# Mutating a minibinder against GlpR

The target is the GlpR protein.

Target sequence: MSDERRRRIVAELQANPTVRISELARLFGVTTETVRRDVDSLSDEGLVSRTYGGAAATTLSREPSLDERHGLLVAERQRIARAAVDFVEDGQVLMIDSGATTAHFVRRLAVERRRLTVITNGTGLAAALAANDSFRVLLCPGDYNASESGTYGPEVGAFLERYRADQAFIGAGGMTLEGPNDVSAELCWVKRAMIERASETTLLVDHGKFGRFGLLRPSA

Starting minibinder: MDVDEFEKALEVVIEYIKRDLGLKNFFIIRLRKDEERDVWVVNIFYYEDGVLKERKLEIKIPN

Modelled complex:
């Protein structure tokens, strides 16, 4: 119900990157309190931000999120995540790499599945999965990368070698190579390790990342 | 699973979706090899007339 109004708020910010709460309330014919609740929800999801100047000024600005880089609205992202959850059975062992797309996936897993064992390099993913007390969550050791919200480096691969998974779920981060950089290589090595250790792999990626690229190859 | 085989399959699948199906806005949410039938099972979401839709594909990828 409120998803449609929230979509309209995001769309309005595309046309006007800074919009006051009072303006949105007039536009949609609702109270300012209703708009504030919608904005707070959108802000919690990283789709907008509140500008606060120390006084009670309420100015909205739209900040890009990882989901906007994929061109998705919240409802569409959740629908995709739910469809991916349909491929998971209770009691499975999963490997899930860190990423914004996989973050929405794990939040649905925590609601809809039981007794999973999840091995992940995503610190935020581990925290979200812990909401389900039937899950066993294994967090890969390694160098922490704050911008990717996960652990990376050779220790991740060594840790993953100790396990076999029913499925791996990997996101798009690091798969678009716009030139060499160390972050892209680290992300790709984790994805390659998870693919190797899993019986099946699911790719949760946006079409915009599918240019002429592949996983970074060691044998080239 | 063989990583090089997975990567090759992904490249072929992306090209098939873009070229043969003519889809520009899509998401792959499953890429699985069915060993018995020697096909890749692919589940995608895509936009048609502004609406997000689902589709299952089965693609044979030559070795």
């Amino acid at each position: 119900m409120s998803d449609e109004r929230r979509r309209r708020i995001v769309a309005e910010l595309q046309a006007n990157p800074t919009v006051r709460i009072s303006e949105l309330a007039r536009l949609f014919g609702v109270t300012t309190e209703t708009v504030r609740r919608d904005v707070d929800s959108l802000s919690d999801e990283g789709l907008v931000s509140r500008t606060y100047g120390g006084a009670a000024a309420t100015t909205l600005s739209r900040e890009p999120s990882l989901d906007e880089r994929h061109g998705l609205l919240v409802a569409e992202r959740q629908r995709i995540a739910r469809a991916a959850v349909d491929f998971v059975e209770d009691g499975q062992v999963l490997m899930i790499d860190s990423g914004a797309t996989t973050a929405h996936f794990v939040r649905r897993l925590a609601v809809e599945r039981r007794r999973l064992t999840v091995i992940t390099n995503g610190t935020g993913l581990a925290a979200a999965l812990a909401a389900n007390d039937s899950f066993r969550v294994l967090l890969c050791p390694g160098d922490y990368n704050a911008s990717e919200s996960g652990t990376y480096g050779p220790e991740v691969g060594a840790f993953l070698e100790r396990y076999r998974a029913d499925q791996a779920f990997i996101g798009a981060g690091g798969m678009t190579l716009e030139g060499p950089n160390d972050v892209s290589a680290e992300l790709c090595w984790v994805k390659r390790a998870m693919i190797e250790r899993a019986s099946e792999t699911t790719l949760l990626v946006d079409h915009g990342k599918f240019g002429r690229f592949g996983l970074l190859r060691p044998s080239a | 699973m063989d990583v090089d085989e997975f990567e090759k399959a992904l490249e072929v699948v992306i090209e098939y979706i873009k070229r043969d199906l003519g889809l520009k806005n899509f998401f792959i949410i499953r890429l699985r090899k069915d060993e018995e039938r020697d096909v890749w099972v692919v589940n995608i979401f895509y936009y048609e007339d502004g609406v997000l839709k689902e589709r299952k594909l089965e693609i044979k990828i030559p070795n």

Every structure here is computed, and every effect on binding is a prediction drawn from the modelled interface rather than a measurement.

## Variant 1: E7->A

E7->A is predicted to leave binding about the same. In the binder's first helix, E7 forms a salt bridge with target R192 and rests against target L215. Alanine gives up the charge and touches target L216 instead. The salt bridge appears dispensable here, perhaps because binder D4 also pairs with that arginine. The starting design remains the incumbent.

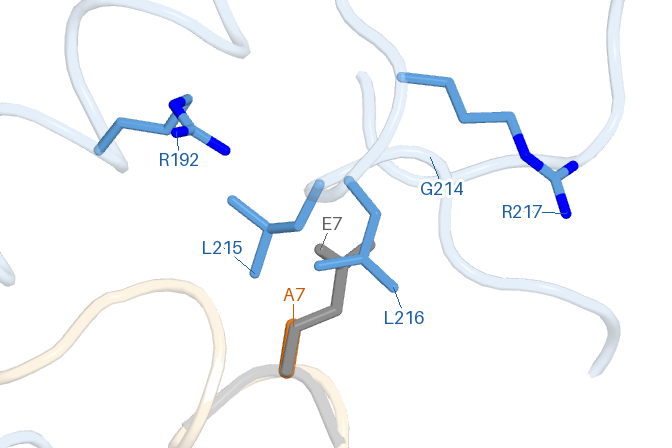
E7->A, with the old side chain in gray, the new one in orange and target residues, including R192, L215 and L216, in blue. Dashes in these pictures mark polar contacts in a single prediction; the description keeps to bonds found in a majority of the models.

## Variant 2: I14->L/F27->I/E54->N

I14->L/F27->I/E54->N is computed to be roughly neutral. On the helix, L14 keeps contact with target F210 and adds target F213. On the first strand, the smaller I27 retains target D206 but loses target L72 and I80. Position 54, on the third strand, only grazes the target either way. Gains and losses may cancel, and the incumbent stays.

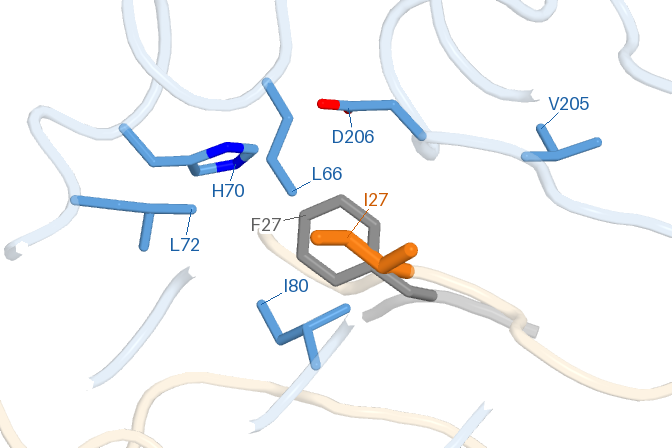
F27->I with target L72, I80 and D206.

## Variant 3: R30->Y

R30->Y is predicted to impair binding. On the first strand, R30 lies against target F87 and forms a salt bridge with target E200. The tyrosine variant cannot be placed reliably, so its contacts offer no explanation, although a bulky, rigid ring may fit poorly here. R30 is retained.

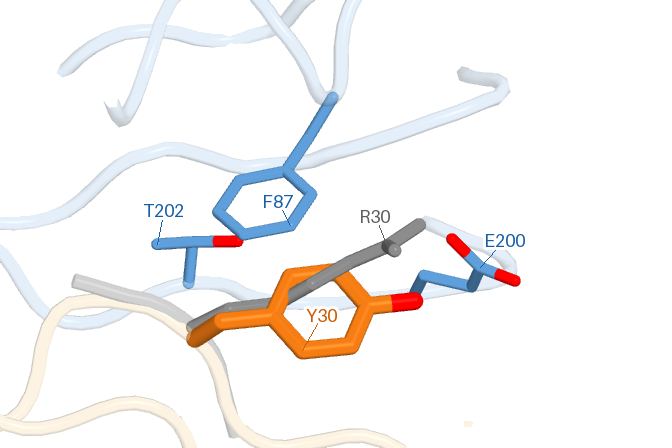
R30->Y with target F87, E200 and T202.

## Variant 4: K24->E/I28->V/L52->F

With K24->E/I28->V/L52->F, the modelled interface improves greatly. Loop residue 24 loses its backbone hydrogen bond to target H207. First-strand residue 28 moves from target F210 to target I80 and L204, while third-strand residue 52 leaves target E76, R79 and I80 for target A83.

The whole binder shifts, giving F27 a backbone hydrogen bond with target V205 and bringing binder M1 against target E200 and T201. This new seating may matter more than any one side chain, and no mutation can be credited alone. All three enter the incumbent.

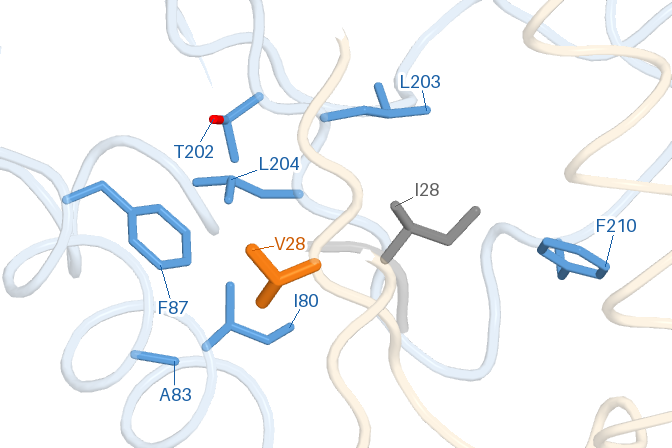
I28->V with target I80, L204 and F210.

## Variant 5: F6->Y

F6->Y is computed to be strongly unfavorable. Helix residue F6 nestles against target I195 and T201. Tyrosine keeps both and adds target L216, but the binder moves: F27 loses its backbone bond with target V205, and M1 leaves target E200 and T201. The added hydroxyl probably suits this largely nonpolar site poorly, since it needs both room and a hydrogen-bond partner. The incumbent keeps F6.

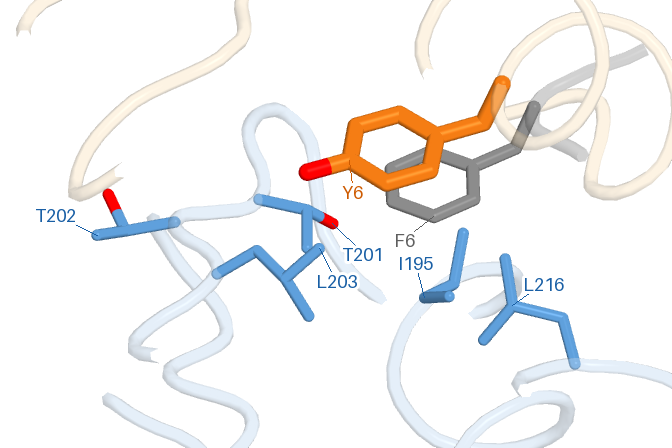
F6->Y with target I195, T201, L203 and L216.

## Variant 6: I17->Y

I17->Y is predicted to diminish binding. Isoleucine on the helix meets target F210, whereas tyrosine finds no lasting partner. A hydrogen bond appears between binder Y47 and target R79, but apparently does not make up for the lost hydrophobic contact. The mutation is dropped.

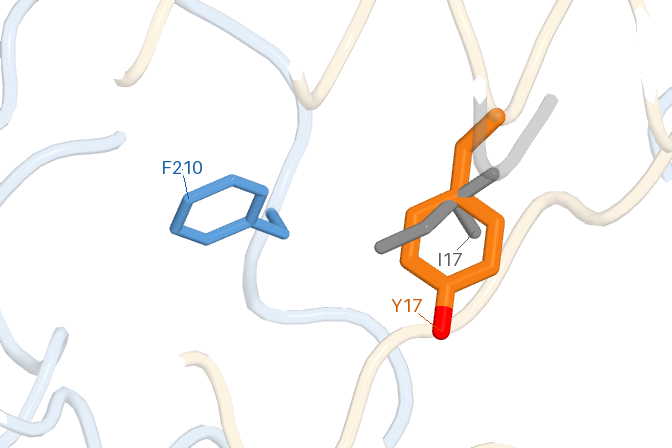
I17->Y with target F210.

## Variant 7: F27->Y/F52->M

The modelled interface deteriorates with F27->Y/F52->M. Y27 preserves the backbone bond with target V205 and gains contact with target I80, while residue 52 trades target A83 for target R79. These contacts do not clearly explain the decline, and either mutation could be responsible. Neither is carried forward.

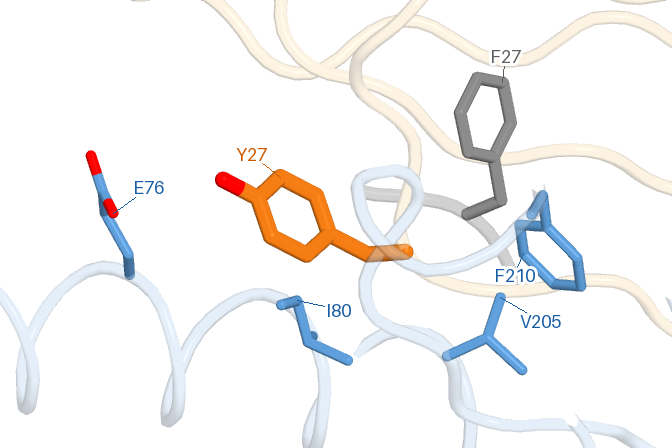
F27->Y with target I80, V205 and F210.

## Variant 8: F26->E

F26->E is predicted to boost binding. The loop phenylalanine lies against target E76, I80 and D206, and glutamate keeps only the last of these. Fewer contacts and an acid beside another acid do not explain a gain. One possibility is that a polar side chain suits this charged edge of the site better than an aromatic ring. E26 joins the incumbent.

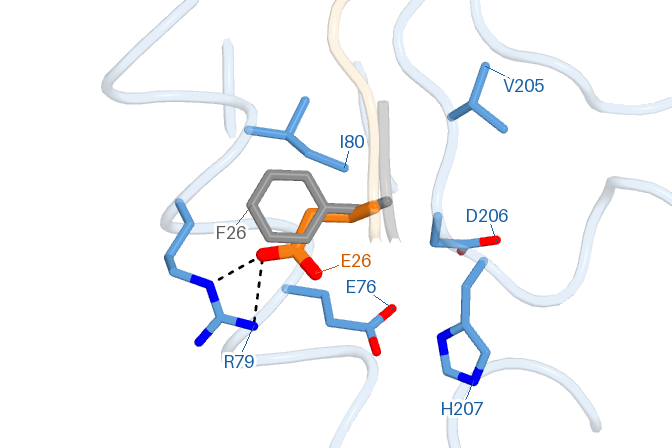
F26->E with target E76, R79, I80 and D206.

## Variant 9: R30->N

R30->N leaves the modelled interface about as favorable as before. Asparagine still touches target F87, and it replaces the salt bridge to target E200 with hydrogen bonds to target E200 and T202. A compact, neutral amide thus seems able to stand in for the positive charge. The incumbent is unchanged.

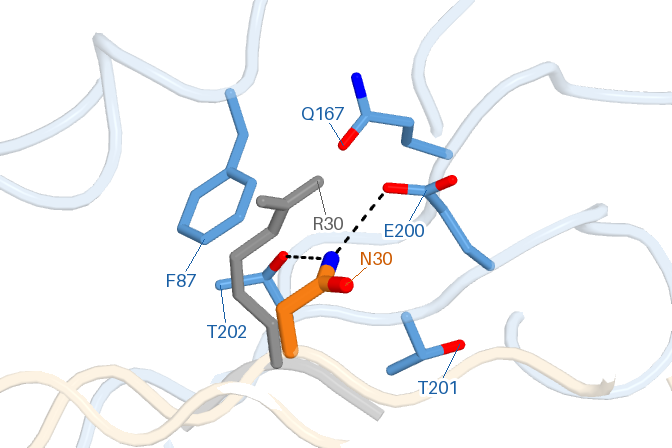
R30->N with target F87, E200 and T202.

## Variant 10: D4->Q/F6->Y/R32->K

D4->Q/F6->Y/R32->K is predicted to impair binding severely. On the helix, Q4 loses the salt bridge with target R192, while first-strand K32 gains one with target E200. Y6 touches target I195, T201 and L216, just as F6 does. Its large penalty when tested alone makes tyrosine the likeliest cause, though the lost charge pair may contribute. The incumbent stands.

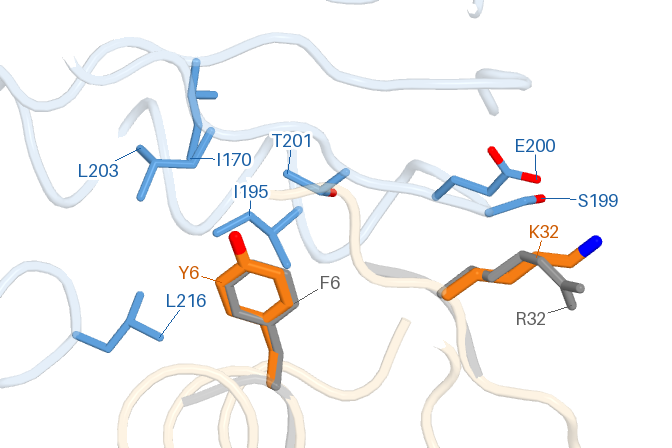
F6->Y and R32->K with target I195, E200, T201 and L216, the old binder superimposed on the new pose.

## Variant 11: E26->F/F27->V

With E26->F/F27->V, the modelled interface deteriorates sharply. The restored F26 leaves target D206 to lie against target F210 and bond with its backbone. V27 touches target V205 but no longer makes the backbone hydrogen bond. The binder shifts, and its L23 loses target F210. Undoing a favorable mutation and disturbing the strand pairing may both contribute. Both mutations are discarded.

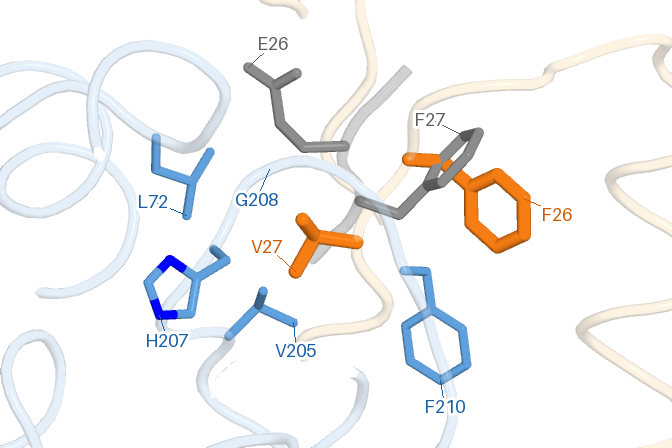
E26->F and F27->V with target V205, H207 and F210, the old binder superimposed on the new pose.

## Variant 12: R30->N/F45->V

R30->N/F45->V is computed to be favorable. N30 exchanges the salt bridge with target E200 for a hydrogen bond to target T202, and both it and second-strand V45 stay against target F87. Binder N43 now reaches that ring too, and binder V28 gains target A83.

Because R30->N alone is neutral on the same incumbent, the gain points to F45->V, by itself or in cooperation with N30. Smaller side chains may let the sheet settle closer. This variant becomes the incumbent.

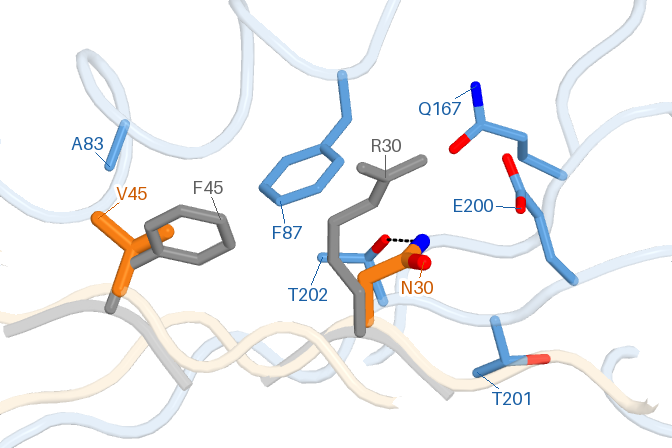
R30->N and F45->V with target A83, F87, E200 and T202.

## Variant 13: E24->Y/R32->T/Y47->Q

E24->Y/R32->T/Y47->Q is predicted to diminish binding. Where E24 only brushes target H207, Y24 reaches target F210. T32 adds a hydrogen bond to the backbone of target S199, and second-strand Q47 adds one to target R79. Binder F6 loses target L203, but otherwise the contacts give little reason for the decline. The incumbent is kept.

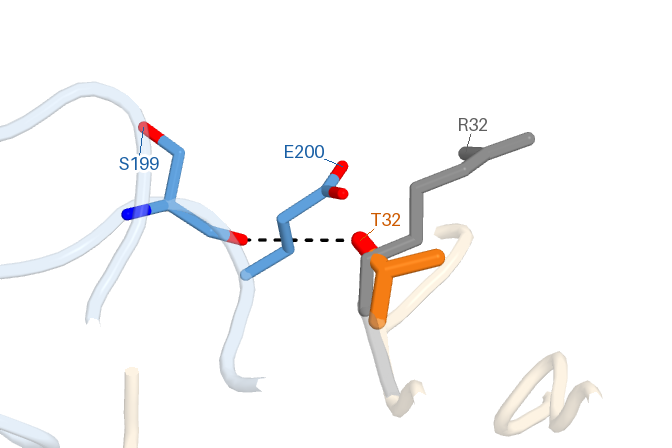
R32->T with target S199 and E200.

## Variant 14: F6->Y/E26->M/N30->S

F6->Y/E26->M/N30->S is computed to be highly unfavorable. In the incumbent, F6 sits against target I195, T201 and L203, E26 forms a salt bridge with target R79, and N30 bonds to target T202. The variant has no dependable placement to compare with these. The result agrees with the earlier Y6 variants, although the other mutations may share the blame. None is adopted.

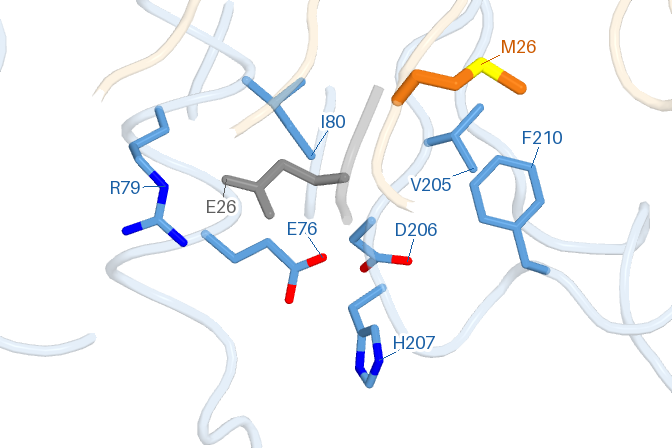
E26->M with target E76, R79, I80 and D206, the variant superimposed on the earlier design's pose.

## Variant 15: E11->L/E24->D

Predicted binding hardly changes with E11->L/E24->D. Both glutamates lie at the fringe of the interface. Their replacements engage more, with helix residue L11 against target L215 and D24 hydrogen-bonded to target H207, and binder D4 gains a salt bridge with target R217. Such peripheral contacts may only just repay the cost of displacing water. The incumbent stays.

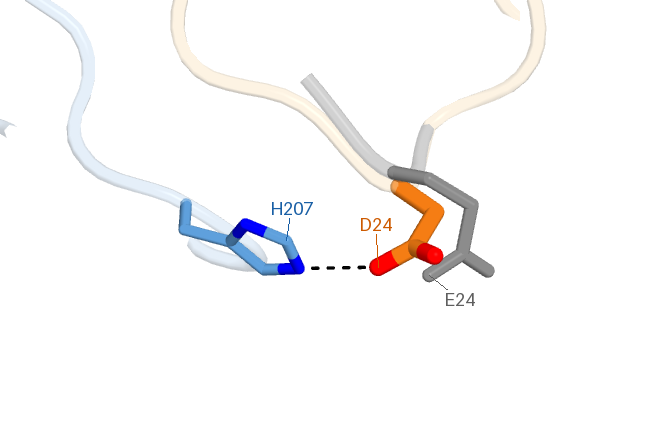
E24->D with target H207.

## Variant 16: M1->Y/I29->V/Y47->D

The modelled interface deteriorates under M1->Y/I29->V/Y47->D. Terminal M1 makes backbone hydrogen bonds with target I195, E196 and A198; Y1 loses these and bonds to target T201. V29 preserves the backbone pairing with target L203, and D47 gains a salt bridge with target R79. Binder V3 also loses target I195, and binder E7 its salt bridge with target R192. A loosened amino terminus is a plausible cause, though it is not isolated. The variant is set aside.

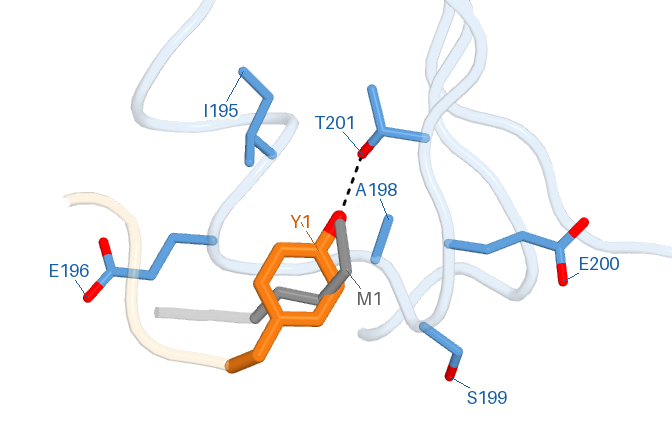
M1->Y with target I195, E196, A198 and T201.

## Variant 17: R32->K/Y47->F/F52->M

R32->K/Y47->F/F52->M is computed to be about neutral. K32 stays against target E200 and F47 against target R79. M52 merely grazes target A83, giving up the ring's contacts with target R79 and R82. This tolerance hints that F27->Y is the costly mutation in variant 7, although the backgrounds differ. The incumbent holds.

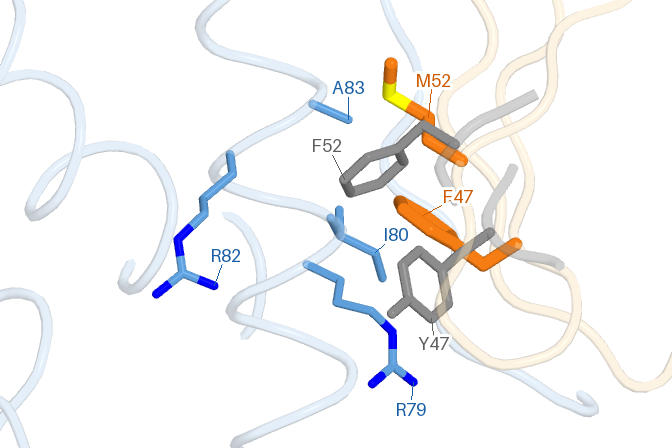
F52->M and Y47->F with target R79, R82 and A83.

## Variant 18: L31->I/R32->Q

L31->I/R32->Q is predicted to have little effect on binding. On the first strand, I31 keeps the backbone hydrogen bond with target T201, an interaction that does not directly involve the side chain. Q32 rests against target E200 as arginine does, suggesting that a positive charge is optional. Neither mutation is carried forward.

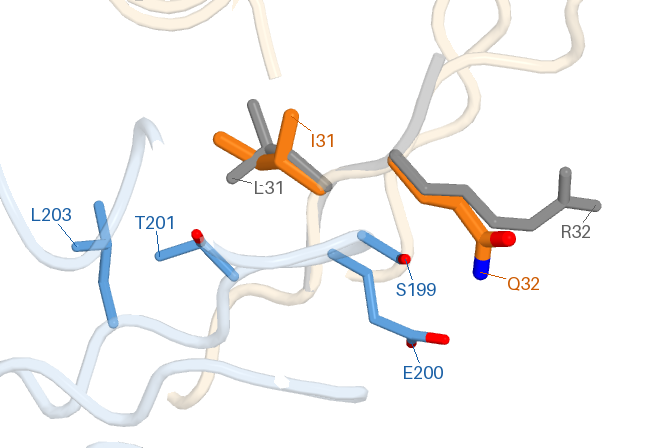
L31->I and R32->Q with target E200, T201 and L203.

## The final design

The best design is variant 12, which carries K24->E/F26->E/I28->V/R30->N/F45->V/L52->F. Together these mutations are predicted to improve binding greatly over the start, and the interface is modelled with confidence.

Final sequence: MDVDEFEKALEVVIEYIKRDLGLENEFVINLRKDEERDVWVVNIVYYEDGVFKERKLEIKIPN

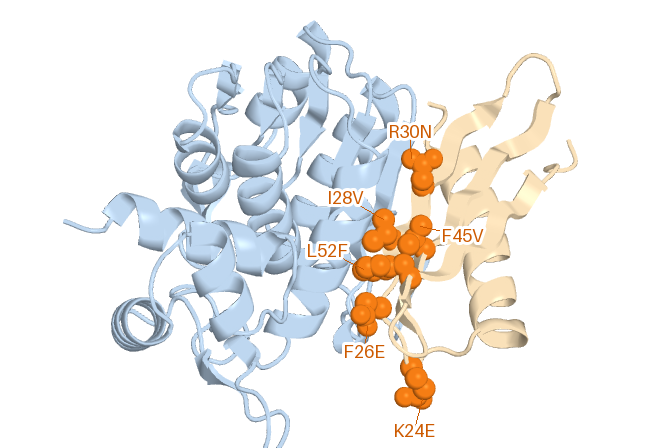
The final complex, with the target in pale blue, the binder in pale orange and side chains that differ from the start as orange spheres.

## What GlpR wants from a binder

The predictions favor a strand paired with the target's own: binder F27, I29 and L31 make backbone hydrogen bonds with target V205, L203 and T201, respectively. Beside this pairing, compact binder side chains (V28, N30, N43 and V45) gather around target F87, with the first also reaching target I80, A83 and A84.

On the binder's helix, the predictions favor hydrophobic side chains: F6 against target I195, T201 and L203, L10 and I14 against target F213, and I17 against target F210. Binder M1 secures the terminus through its backbone. Acidic residues suit the rim, where binder D4 and E7 meet target R192 and binder E26 meets target R79, although individual salt bridges can be dispensable.

The clearest thing to avoid is tyrosine at binder position 6, followed by tyrosine at 17 or 30 and phenylalanine at 26. Variants that lose the backbone bonds at binder positions 1 or 27 also fare poorly. Overall, the predictions favor preserving this seating over adding contacts at its edges.